Student: Which surface of the target does the binder cover? The target is an ankyrin repeat protein from Triparma, possibly a single domain: MYSYITSISPYKHLKGNKRQGKTPLHYAARYGRLEMCEFLKEQFGKVKSNDGTTAVMMACFGGSVECAECLWYDGCLDETNDYGCSLLHFAGLSKDVSIVRWLDSRPNVDWCKRQKGGHSSIDKAAIQGWREGIEVMWKGEEIDLTKTWKGGEEGRKWLVEKGLIVDDKDKDDKR
The starting design is an 80-residue minibinder: MEEEAIKKLEELYKEFEENPGKIFEVLDGFVKILKKNGSKKVAEKAVELLAKMIEVVEDDEESLVAAKALYEKAKKLAAQ

Tutor: Binder helices 2 and 4 cover a largely helical face, with target Y27, M36 and F39 beside charged R33, E35 and E38. All complexes here are modeled, so every binding outcome is a prediction rather than a measurement.

Student: What does the binder mutation V31F do?

Tutor: It ranks worse than the template, our best design so far. In helix 2, valine rests against target E35 and M36. Phenylalanine leaves the binder's placement uncertain, perhaps because its ring lacks room.

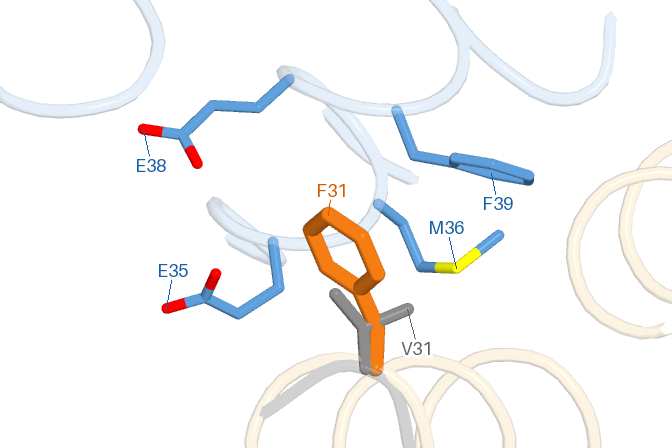
V31F overlaid on the earlier pose near target E35, M36 and F39, with the old side chain gray, the new orange and target residues blue. These views use one predicted model apiece and draw its polar contacts as dashes; the text follows the consensus of the predictions, so the two can differ.

Student: And D28E, in the same helix?

Tutor: Computed binding goes down. Aspartate touches target R33 and hydrogen-bonds to the backbone of E35 and M36. Glutamate gives no reliable pose; it keeps the charge, but its extra carbon may spoil that geometry.

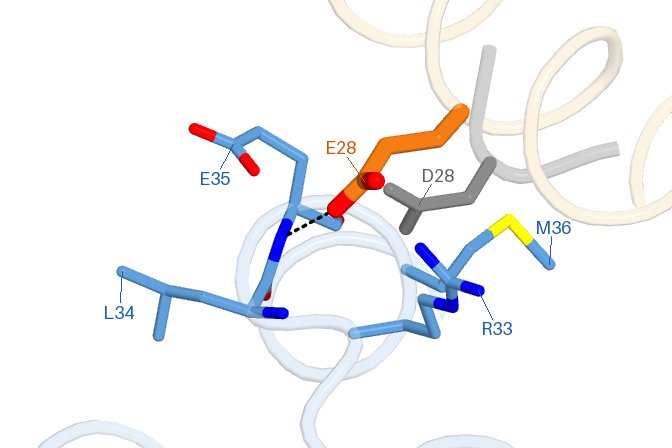
D28E beside target R33, L34, E35 and M36.

Student: How about A66F, in helix 4?

Tutor: It is predicted to be harmful. Alanine only grazes target P24 and M36, but that need not mean there is room for a ring, and the variant has no dependable placement.

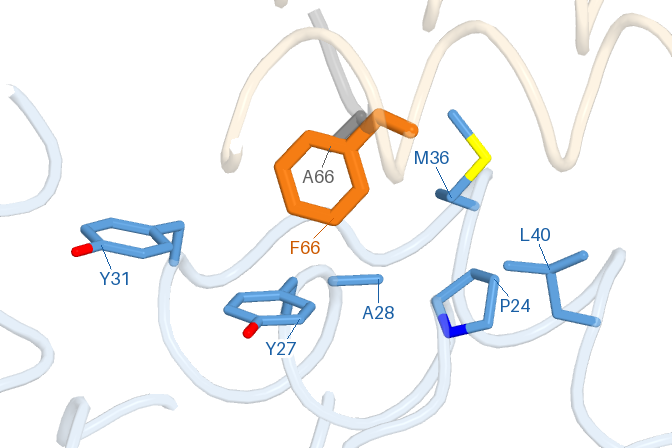
A66F near target P24, Y27 and M36.

Student: What about F24M, D28V and D59Y together?

Tutor: The combination ranks worse, with an uncertain pose. In the template, binder F24 has no steady contact, while loop residue D59 touches target Y11 and L14. Valine cannot supply D28's side-chain hydrogen bonds, but no mutation can be singled out.

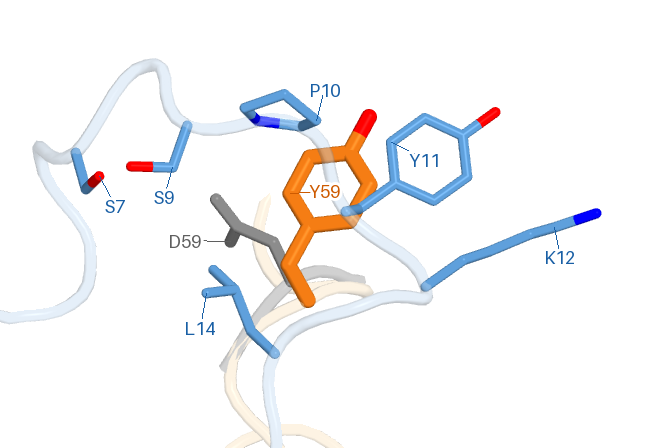
D59Y overlaid on the earlier pose near target Y11 and L14.

Student: And S63A?

Tutor: It is computed to be unfavorable, and the pose is doubtful. This helix 4 serine has no steady target partner, so contacts don't explain the result.

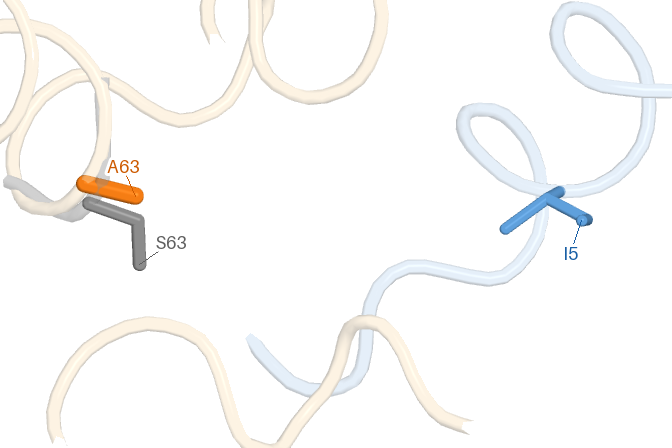
S63A with target I5.

Student: What happens with F24Y?

Tutor: It ranks far better and becomes the template. Where phenylalanine had no lasting contact, this helix 2 tyrosine nestles against target P24, Y27, A28 and Y31. The binder shifts, its A66 settling against target P24 and its E62 forming a salt bridge with target R19. The hydroxyl may suit the patch's partly polar rim, though no hydrogen bond is evident.

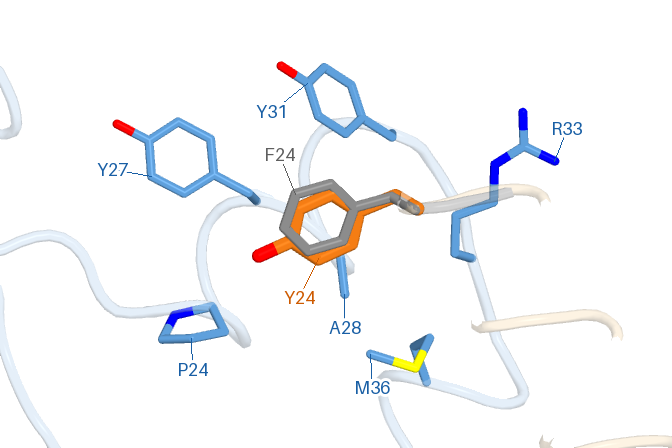
F24Y near target P24, Y27, A28 and Y31, with the old binder overlaid on the new pose.

Student: How does A66Q fare?

Tutor: Computed binding falls sharply. Alanine now sits against target P24, and glutamine yields no trustworthy pose. Together with A66F, this suggests a space too tight for large side chains, polar or not.

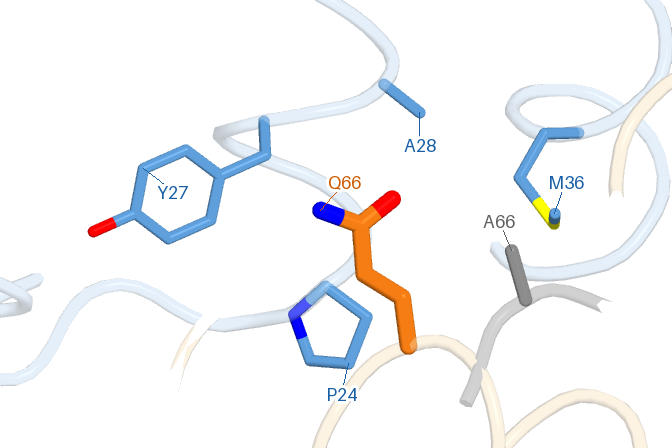
A66Q near target P24 and M36.

Student: Now take M1S, L27G and A69L.

Tutor: They are predicted to improve binding, and all enter the template. Binder position 1 stays off the interface, and G27 in helix 2 only brushes target M36, which leucine pressed against. In helix 4, L69 extends alanine's contact with target F39 to F44. Binder D28 also gains a hydrogen bond to target L34's backbone, and binder L70 meets target M36. Leucine against aromatic rings plausibly helps, but the credit is shared.

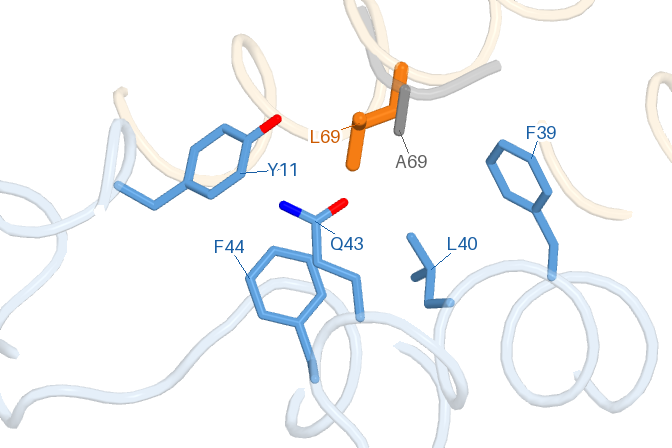
A69L near target F39, L40 and F44.

Student: What of D28H, E62M and L69I?

Tutor: That variant ranks far worse and has no clear placement. It disturbs D28's hydrogen bonds, E62's contact with target Y27 and L69's fit against target F39 and F44. Any of these could be responsible.

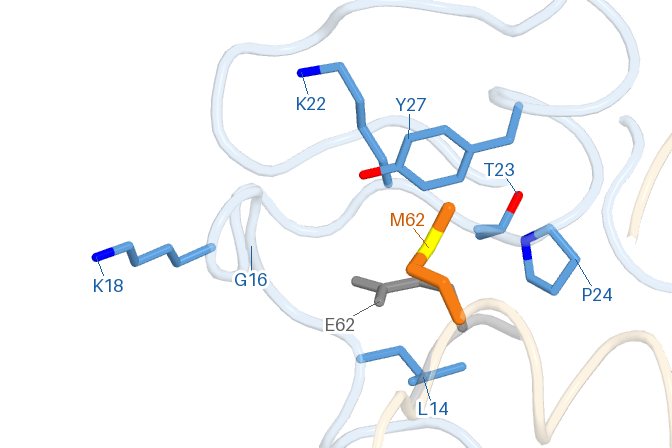
E62M overlaid on the earlier pose near target K18, P24 and Y27.

Student: And D28R alone?

Tutor: It is predicted to impair binding severely, leaving the pose unresolved. Aspartate accepts hydrogen bonds from the backbone of target L34, E35 and M36. Arginine is a long donor, and would bring positive charge near target R33.

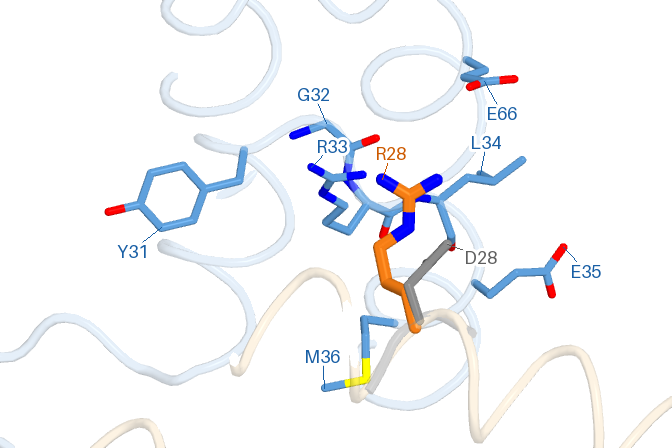
D28R overlaid on the earlier pose near target R33, L34, E35 and M36.

Student: What does E62A do?

Tutor: Computed binding goes up, making this the template. In helix 4, glutamate touched target Y27; alanine touches both Y27 and P24, although binder Y24 loses contact with target M36. A small nonpolar group probably fits these rings better than a charged one.

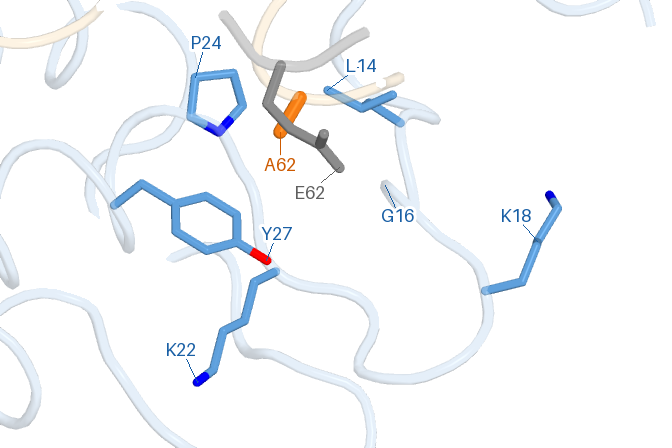
E62A beside target P24 and Y27.

Student: And Y24H?

Tutor: It ranks far worse. Histidine keeps target Y27 but loses P24, A28 and Y31. The binder shifts, and its D28 loses the bond to target L34. The smaller, more polar ring seems unable to span the patch.

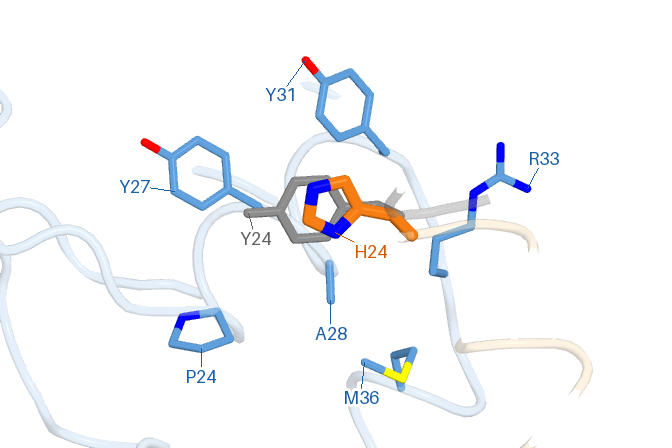
Y24H near target P24, Y27, A28 and Y31.

Student: How about D28W?

Tutor: It is computed to be strongly unfavorable, with no convincing pose. Tryptophan is bulky and lacks the oxygens with which aspartate presumably grips the target backbone at L34, E35 and M36.

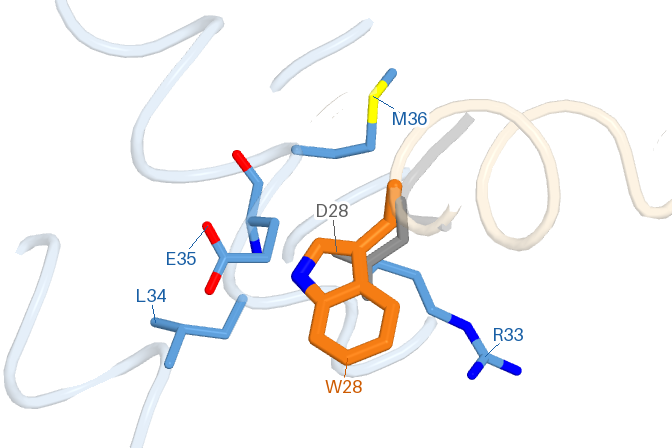
D28W overlaid on the earlier pose near target R33, L34, E35 and M36.

Student: What about K68R?

Tutor: It ranks about the same, so the template stays. The pose shifts, but neither side chain at this helix 4 position steadily touches the target.

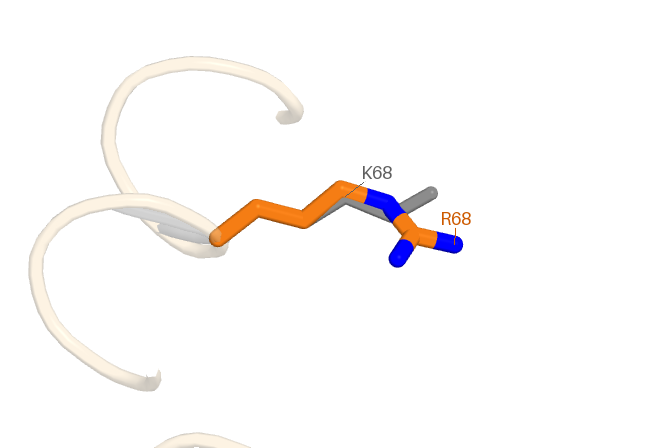
K68R with the old binder overlaid on the new pose and no target residue near enough to draw.

Student: And Y24F, D28N and L69A together?

Tutor: They are predicted to be harmful. On the target, phenylalanine keeps P24, Y27 and Y31 but loses A28; asparagine bonds to the backbone of E35 and M36 but not L34; and alanine keeps F39 but loses F44. This variant alone cannot say which loss matters.

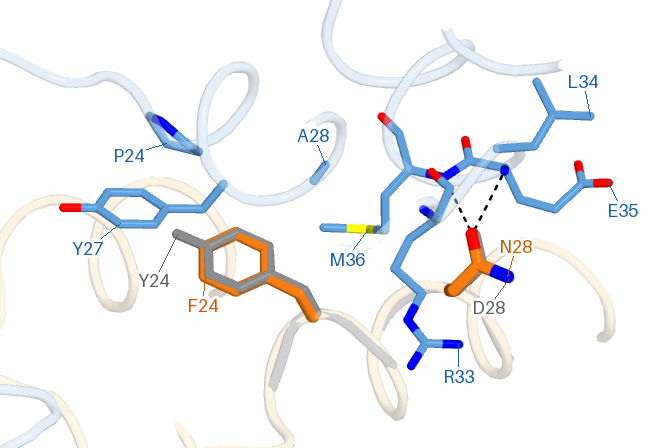
Y24F and D28N near target P24, Y27, E35 and M36, with the old binder overlaid on the new pose.

Student: What does D28N do by itself?

Tutor: It is predicted to be harmless, with no gain, so the template keeps aspartate. Asparagine preserves the backbone bonds to target L34, E35 and M36, suggesting that length and an accepting oxygen matter more than charge. The previous decline therefore probably involves Y24F, L69A or both.

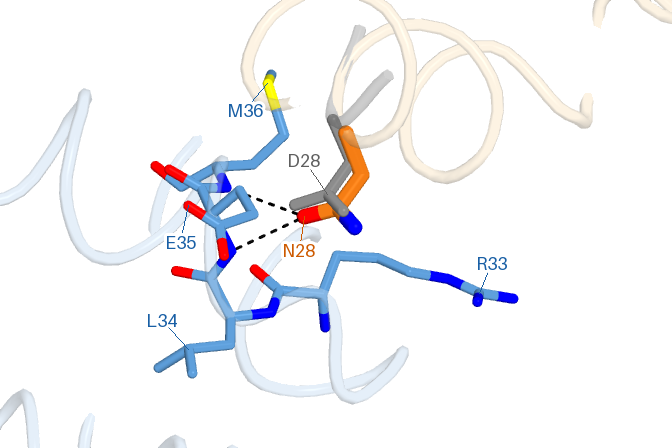
D28N beside target R33, L34, E35 and M36.

Student: How does V65I fare?

Tutor: Computed binding is essentially unchanged, and valine stays. Despite a shift in pose, both side chains contact target P24 and F44 from helix 4, so the extra carbon apparently adds little.

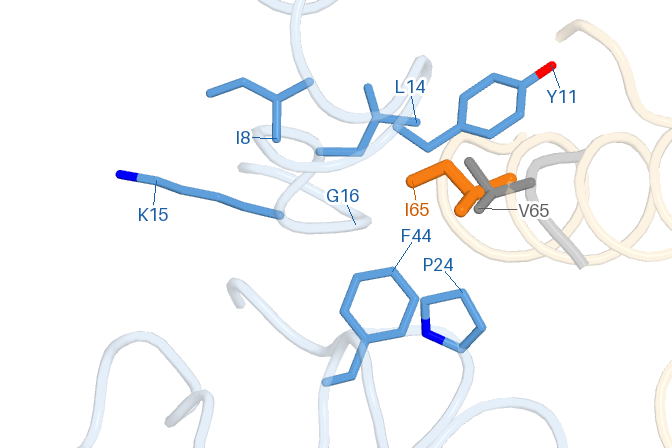
V65I near target P24 and F44.

Student: And E25Q?

Tutor: It ranks level with the template and is not kept. Glutamine in helix 2 still touches target R33 but gives up glutamate's salt bridge, which seems to contribute little.

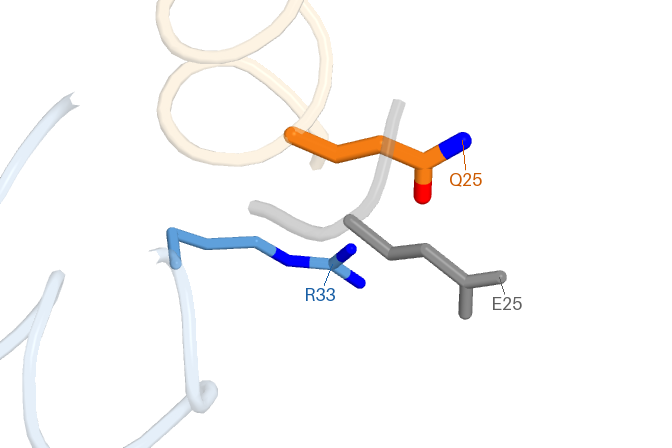
E25Q beside target R33.

Student: Which design is best overall?

Tutor: The template carrying M1S, F24Y, L27G, E62A and A69L. It ranks far better than the start and has a confidently predicted interface: SEEEAIKKLEELYKEFEENPGKIYEVGDGFVKILKKNGSKKVAEKAVELLAKMIEVVEDDEASLVAAKLLYEKAKKLAAQ

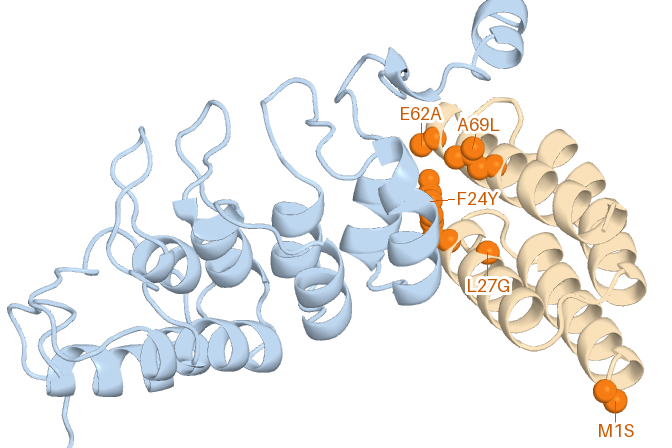
The final complex, with the target pale blue, the binder pale orange and side chains that differ from the start as orange spheres.

Student: So what does this target want from a binder?

Tutor: In binder helix 2, the predictions favor tyrosine at 24, spanning target P24, Y27, A28 and Y31, and a short hydrogen-bond acceptor at 28, aspartate or asparagine, facing the backbone of target L34, E35 and M36. The best design also keeps V31 against target E35 and F39, and K35 salt-bridged to target E35 and E38.

In helix 4, they favor alanine at 62 and 66 beside target P24, and valine or isoleucine at 65. Leucine at 69 against target F39 and F44 looks useful, though it is never changed alone, and binder L70 covers target M36 and F39.

They argue against histidine at 24, longer or bulkier residues at 28, phenylalanine at 31 and large side chains at 66.